Interviewer: A lone tryptophan stands out among the helices, strands and loops of this site on archaeal F(420)H(2) dehydrogenase subunit C.

The target sequence is: MTENTRMNEEQMAEKINAAFPEGITSIAISPRRIFMTINKDILLKLCNALKDEFGFEHVSCVCGVDMKTHFQTVYHISSYSNKVVAEIVVDNIPRDKPEVDSIAPLWGGANWHERETYDMYGIIFKGHPKMERILLQDDFGFFPLRKDYDVGRRVA

The starting design, a 65-residue minibinder with two helices, is: SAKEKIIEEMLKLFKYYYNYYYKYFIIRAYIFYDDDYEEEAKKEFYVYLKKKLNLYLEVLRLLFG

A model of the two together, with the target as the first chain:
């Protein structure tokens, strides 16, 4: 493999910004890093482009954040060929319909991360092959990392 | 007990994340050898693991006190 065909984070950010004129709330770079905040509507299209056009091969993190009024999901996805890591925040996930598209069909490494996030926050990853709890029992009716979780409802 | 069972599942997930994330960091360092990147990658890896562990400890506290 030749290293002289790599696309650095500055070139990537520029191309991504051009390819997604709507849906990216903010984009920033640092050495070998791209940071993006996006709307959930472009998540799957952006990730397909990251995989097919920008050479992203590995998901190292999927997690949730409870912002009280809404949820976020956070993704760390790496391009080994270009030596760039993307941190993507999907913002403004409605609390009353907490759903985002799954990226597990694109990268199998996201599978258990997404199930853990569902288990803890109740964020549903649409299109996930097995969207079930992975830590807590199926009949546990609560999501313990939500900020409105009642600590008096402990497992016996 | 229920606590012990949840801890067992957390350890399985932690082992999965450790092996998956560590393997890809090592492969990156080996293939694209870069002393500065390798050191930064190690720090990020350990920060990630520490954050995951702290998350699991908080979940256990919320569930069991």
């Amino acid at each position: 493999m030749t290293e002289n065909t790599r696309m650095n984070e500055e070139q990537m950010a520029e191309k991504i910004n051009a390819a997604f004129p709507e849906g990216i709330t903010s984009i920033a770079i640092s050495p070998r890093r791209i940071f993006m905040t996006i709307n959930k509507d472009i998540l799957l299209k952006l990730c397909n482009a990251l995989k097919d056009e920008f050479g992203f091969e590995h998901v190292s993190c999927v997690c949730g954040v409870d912002m009280k009024t809404h949820f976020q999901t956070v993704y760390h996805i790496s391009s080994y060929s270009n030596k760039v890591v993307a941190e993507i925040v999907v913002d403004n996930i409605p609390r009353d319909k907490p759903e985002v598209d799954s990226i597990a069909p694109l990268w199998g490494g996201a599978n258990w991360h997404e199930r853990e996030t569902y288990d803890m926050y109740g964020i549903i990853f649409k299109g996930h092959p097995k969207m079930e709890r992975i830590l807590l029992q199926d009949d546990f009716g609560f999501f313990p990392l939500r900020k409105d979780y009642d600590v008096g409802r402990r497992v016996a | 007990s229920a606590k012990e069972k949840i801890i067992e599942e957390m350890l399985k997930l932690f082992k999965y994340y450790y092996n998956y994330y560590y393997k890809y960091f090592i492969i990156r360092a080996y293939i694209f050898y870069d002393d500065d990147y390798e050191e930064e990658a190690k720090k990020e890896f350990y920060v990630y693991l520490k954050k995951k562990l702290n998350l699991y400890l908080e979940v256990l506290r919320l569930l069991f006190g």

What kind of evidence do we have?

Designer: Every structure and binding outcome here is a computed estimate, and none has been measured.

Interviewer: What does E9R do, in the binder's first helix?

Designer: It is predicted to stabilize the complex, so this mutant becomes the parent, the design that later swaps build on and are compared with. The starting design has no reliable placement, so Glu9's contacts are unknown. Arg9 lies against target Leu135 and hydrogen-bonds to the backbone of Leu135 and Leu136. Arginine can donate hydrogen bonds to a loop's carbonyls where glutamate cannot, which may explain the gain.

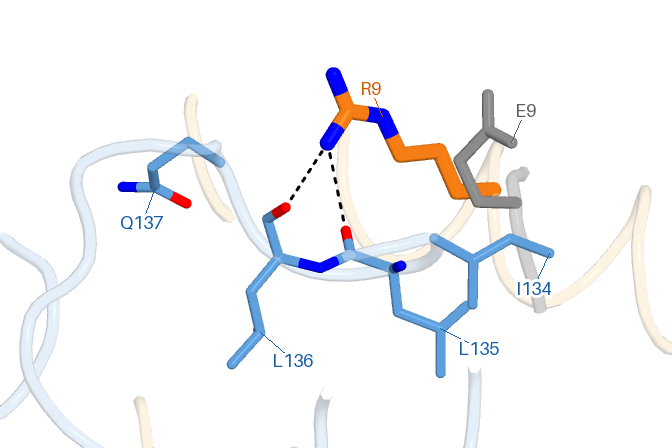
E9R is shown with the old side chain in gray, the new one in orange, and target Ile134, Leu135, Leu136 and Gln137 in blue. Dashes in these pictures mark polar contacts in a single prediction; some don't hold up in repeat predictions, and the text doesn't count them.

Interviewer: And L63D, near the end of the second helix?

Designer: Predicted affinity falls sharply. In the parent, Leu63 rests against target Phe140 and Pro144, and its backbone hydrogen-bonds to that of target Val155. The mutant cannot be placed with confidence. A short, charged side chain is probably costly to bury in this nonpolar patch.

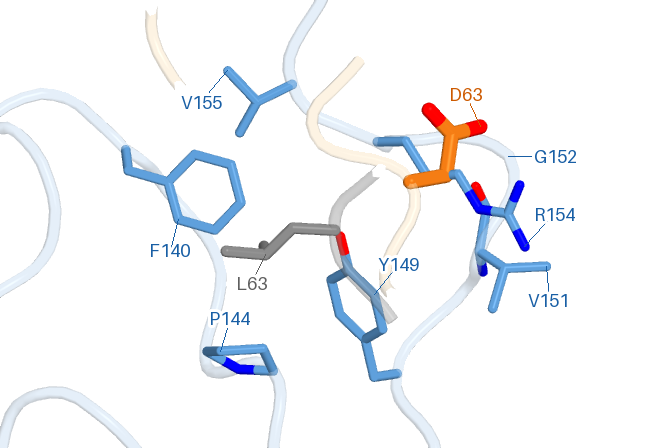
L63D is laid onto the parent's pose beside target Phe140, Pro144 and Val155.

Interviewer: What about Y21A in the first helix, together with Y33E in the connecting loop?

Designer: Predicted affinity is about unchanged, and the parent stays. Binder Tyr21 contacts target Ser60 and hydrogen-bonds to its backbone, while binder Tyr33 leans on target Arg32. Neither replacement keeps a steady contact, so those interactions seem dispensable here, although the swaps could offset each other.

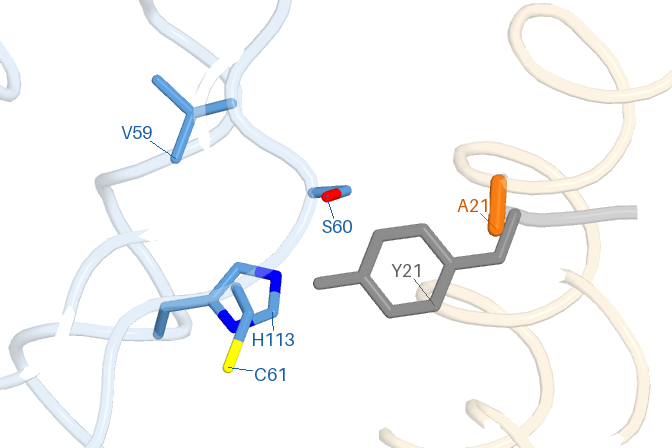
Y21A appears with target Val59, Ser60, Cys61 and His113.

Interviewer: How does I6A fare, early in the first helix?

Designer: This mutant is expected to be a much weaker binder. The parent's Ile6 sits against target Leu136, and with alanine no dependable bound arrangement emerges. A methyl group is probably too short to preserve that hydrophobic contact.

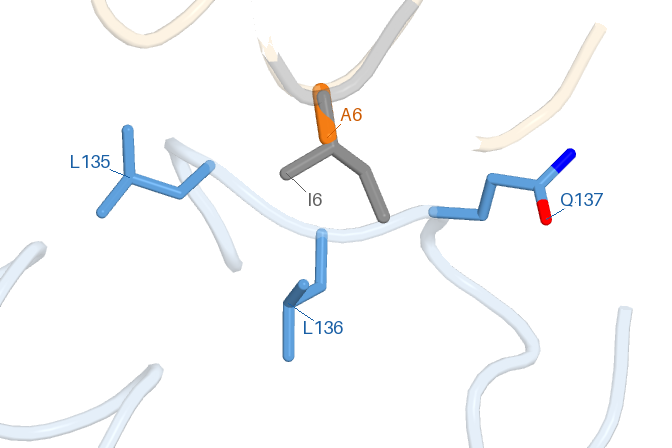
I6A is drawn beside target Leu135, Leu136 and Gln137.

Interviewer: Back in the second helix, what happens with L63Q?

Designer: It is predicted to destabilize the complex severely. As with aspartate, the binder has no reliable placement. Glutamine is neutral, so charge alone cannot explain both results. Target Phe140 and Pro144 appear to need a nonpolar partner such as leucine.

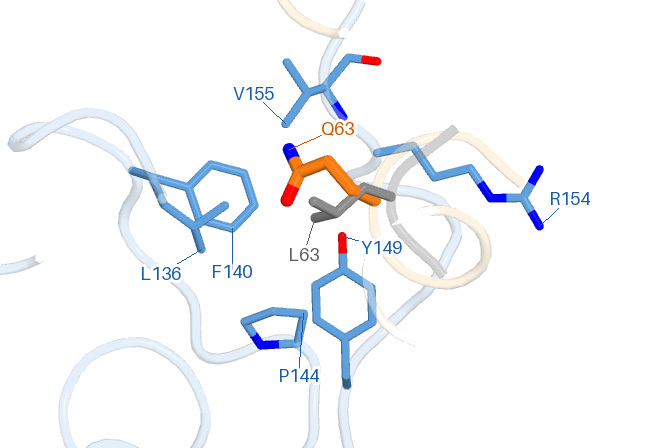
L63Q is overlaid on the parent's pose near target Phe140, Pro144 and Val155.

Interviewer: And next door, L62Y?

Designer: Predicted affinity falls. Binder Leu62 lies against target Tyr149, whereas the mutant's position on the target is uncertain. A rigid aromatic ring may fit poorly beside this target loop.

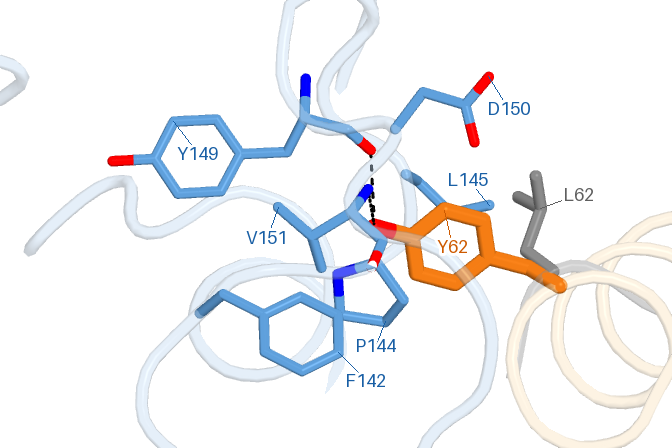
L62Y is shown among target Phe142, Pro144, Leu145 and Tyr149.

Interviewer: What comes of F32A, at the end of the first helix?

Designer: A far weaker binder is expected. The parent's Phe32 contacts target Tyr80 and Lys83, with a backbone hydrogen bond to that lysine. The mutant has no trustworthy bound model. Alanine retains the backbone groups, so the lost side-chain bulk is the likelier cause.

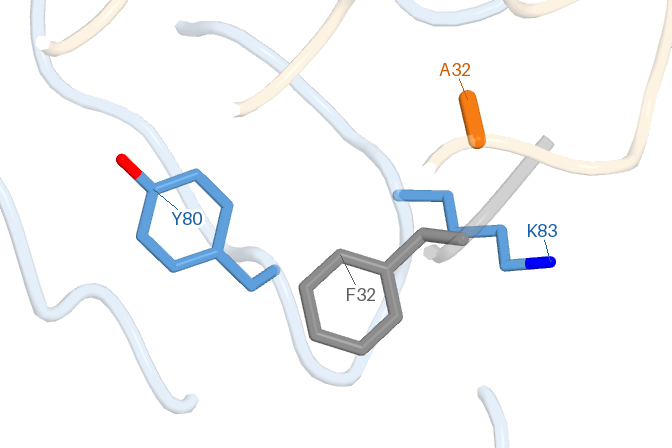
F32A is laid onto the parent's pose with target Tyr80 and Lys83.

Interviewer: Suppose Y48Q and L55Y come together in the second helix?

Designer: The pair is predicted to destabilize the complex greatly. In the parent, Tyr48 grazes target Ser60 and His113, and Leu55 rests on target Leu145. The mutant cannot be positioned reliably. Losing a ring at 48 or crowding one in at 55 could be responsible, but the effects cannot be separated.

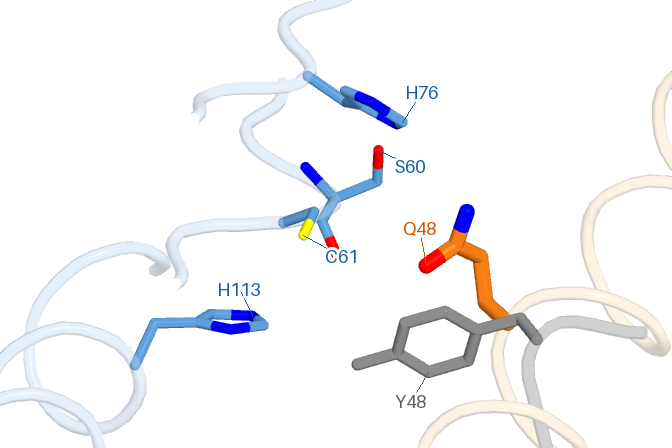
Y48Q appears near target Ser60, Cys61, His76 and His113.

Interviewer: What does L62R do on that same helix?

Designer: Predicted affinity rises, and the swap joins E9R in the parent. Leucine contacts target Tyr149. Arginine keeps that contact, adds target Val151, and hydrogen-bonds to the backbone of target Pro144 and Arg146. A flexible chain with a positive tip seems to suit a loop offering both nonpolar surface and carbonyls.

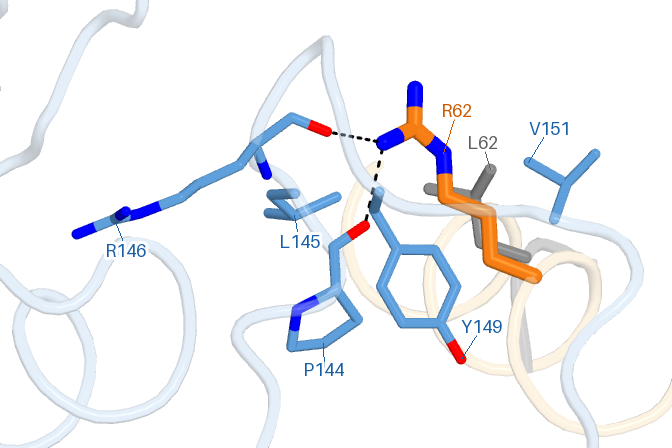
L62R is drawn with target Pro144, Leu145, Arg146, Tyr149 and Val151.

Interviewer: And Y20K, midway along the first helix?

Designer: It is expected to give a stronger binder and is carried forward. The local contacts do not explain why: Tyr20 lies against target Gly109 and hydrogen-bonds to the backbone of target Val59, while Lys20 only brushes Gly109.

Elsewhere, binder Tyr21 picks up target His58 and the Val59 backbone, and binder Phe32 gains a backbone hydrogen bond to target Arg32. Binder Tyr48 and Lys52 lose their packing against target Cys61 and Glu116, respectively. The benefit may come from this wider rearrangement.

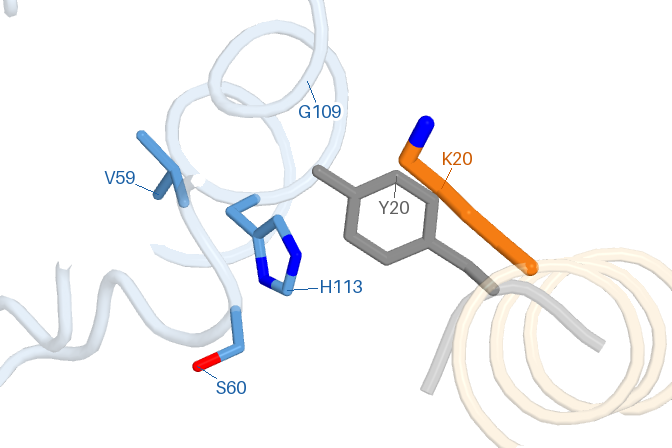
Y20K is shown beside target Val59, Ser60, Gly109 and His113.

Interviewer: How about R61E with R62F, late in the second helix?

Designer: Predicted affinity falls steeply. Binder position 61 has no steady target contact before or after. Phe62 settles against target Phe142 and Pro144, giving up arginine's backbone hydrogen bonds and its contacts with target Leu145 and Tyr149. Farther off, binder Tyr21 shifts from target His58 and Val59 to Gly109, and binder Arg28 loses its hydrogen bond to target Ser78. A poor aromatic fit would agree with L62Y, but the charge reversal at 61 may also contribute.

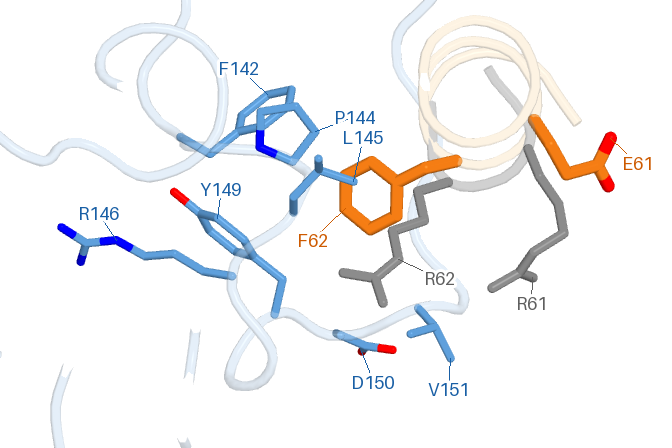
R62F and R61E appear with target Phe142, Pro144, Leu145, Arg146 and Tyr149.

Interviewer: What of V47Y and L55M, both in the second helix?

Designer: Together they are predicted to stabilize the complex, and both enter the parent. Val47 has no steady contact, while Tyr47 just reaches target His76. Leu55 contacts target Met120 and Leu145, and Met55 keeps only Leu145.

Meanwhile, binder Lys20 gains contact with target His58 and hydrogen bonds to the backbone of target Val59 and Gly109, as binder Tyr21 lets go of target His58, Val59 and His113. The pair may change how the helices seat, and neither swap can take the credit alone.

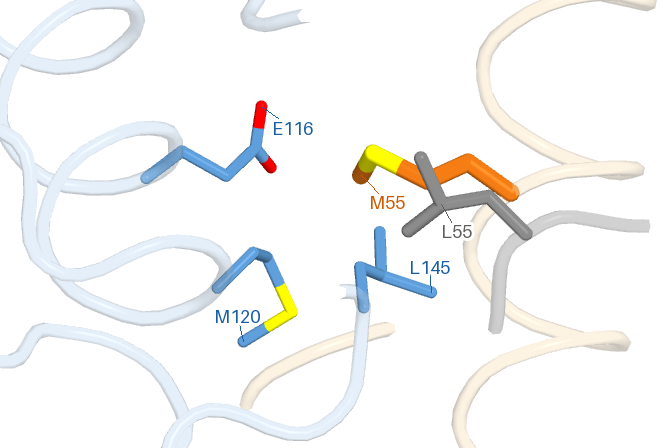
L55M is drawn near target Glu116, Met120 and Leu145.

Interviewer: Returning to position 62, what does R62K do?

Designer: Predicted affinity holds roughly level, so the parent keeps arginine. Lysine only skims target Pro144, Leu145 and Tyr149 and lacks arginine's hydrogen bonds to the loop backbone, while binder Arg28 gains a backbone hydrogen bond to target Tyr80. This suggests that positive charge and flexibility matter more at 62 than those particular bonds to the loop.

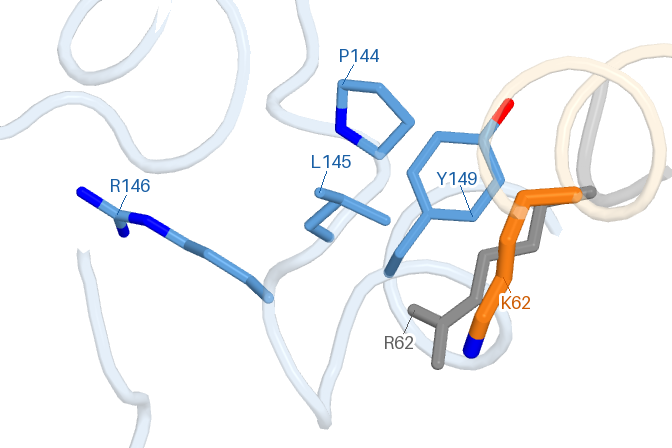
R62K is shown against target Pro144, Leu145, Arg146 and Tyr149.

Interviewer: And F32M, in the first helix?

Designer: It is expected to bind about as well as the parent, which retains Phe32. Methionine touches target Tyr80 more lightly than the ring does, and binder Asp34 loses its hydrogen bond to that tyrosine. Set beside the alanine mutant, this suggests that the position needs nonpolar bulk, which does not have to be aromatic.

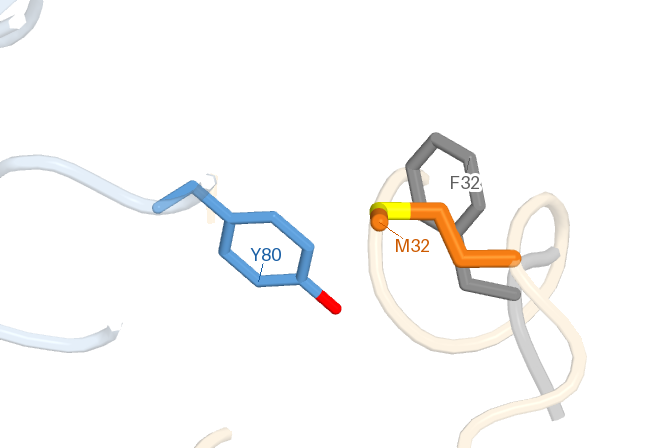
F32M appears beside target Tyr80.

Interviewer: What happens with K20I, on the same helix?

Designer: It is predicted to destabilize the complex markedly. The parent's Lys20 lies along target His58 and hydrogen-bonds to target His113 and the backbone of Val59 and Gly109. Isoleucine merely grazes His58. Binder Tyr24 also loses target Glu57, and binder Asp34 loses its bond to target Tyr80. Both tyrosine and lysine offer reach and a hydrogen-bond donor at position 20, and isoleucine probably suffers for lacking them.

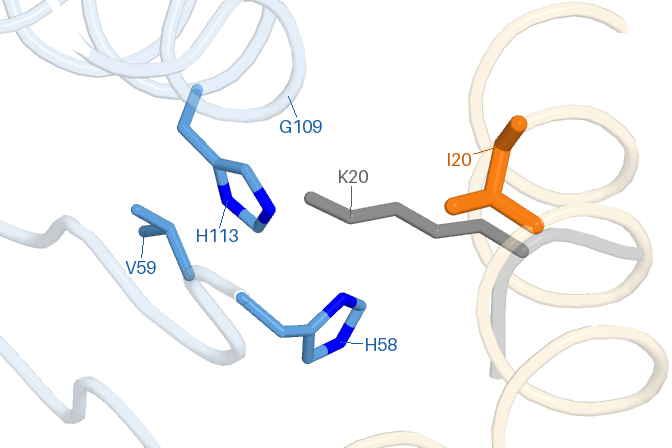
K20I is drawn with target His58, Val59, Gly109 and His113.

Interviewer: How does F25N fare, farther along that helix?

Designer: Predicted affinity falls a long way. Phe25 makes only glancing contact with target His58 and Ser60, and asparagine has no steady contact, which hardly explains so large a change. However, binder Tyr24 also loses target Glu57 and Ser78, even as binder Asp34 gains a salt bridge to target Arg32. The ring may hold its neighbors in position or support the binder's fold, and asparagine is generally a poor helix former.

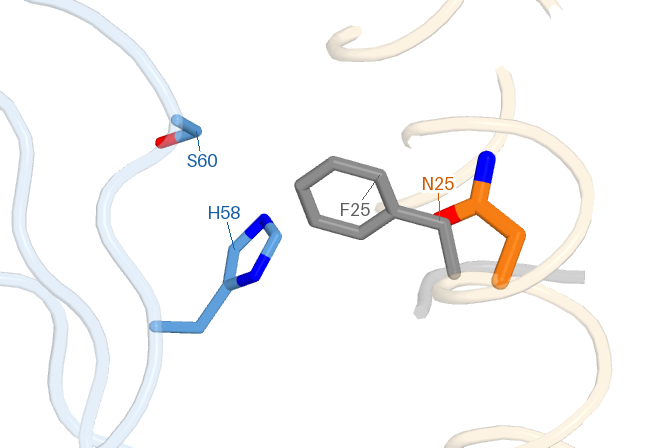
F25N is shown near target His58 and Ser60.

Interviewer: Which design ranks highest overall?

Designer: The parent carrying E9R, Y20K, V47Y, L55M and L62R. It is expected to be a far stronger binder than the starting design, and its interface is modelled with confidence.

Its sequence is: SAKEKIIERMLKLFKYYYNKYYKYFIIRAYIFYDDDYEEEAKKEFYYYLKKKLNMYLEVLRRLFG

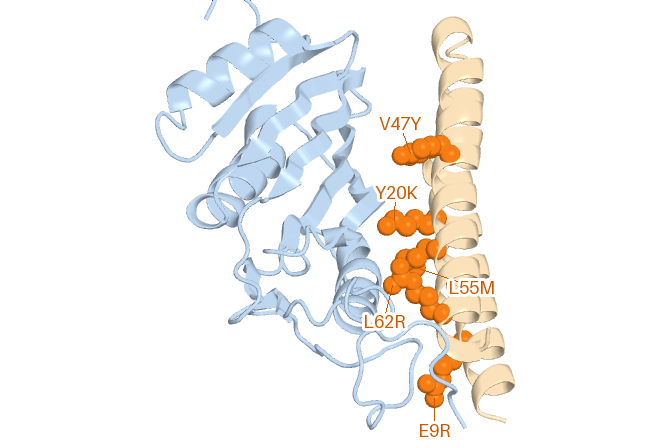
The whole final complex shows the target in pale blue and the binder in pale orange, with side chains that differ from the start as orange spheres.

Interviewer: So what does this target want from a binder?

Designer: The predictions favor nonpolar bulk against the target's loops: binder Ile6 on Leu136, binder Leu63 on Phe140 and Pro144, and phenylalanine or methionine at binder position 32 on Tyr80. They also favor long, positive side chains near the target's backbone, with arginine at binder position 9, lysine at 20, and arginine or lysine at 62. Binder Phe25 is worth keeping despite its light contact, and Tyr47 and Met55 are supported only as a pair.

In the final model, the site's tryptophan, Trp112, is met by binder Leu13 and Tyr16, while target Glu116 takes hydrogen bonds from binder Tyr17 and Tyr56 and a salt bridge from binder Lys52. No mutant tests those positions.

On the binder, the predictions argue against alanine at 6 or 32, polar residues at 63, aromatic rings at 62, isoleucine at 20, asparagine at 25, and Y48Q combined with L55Y.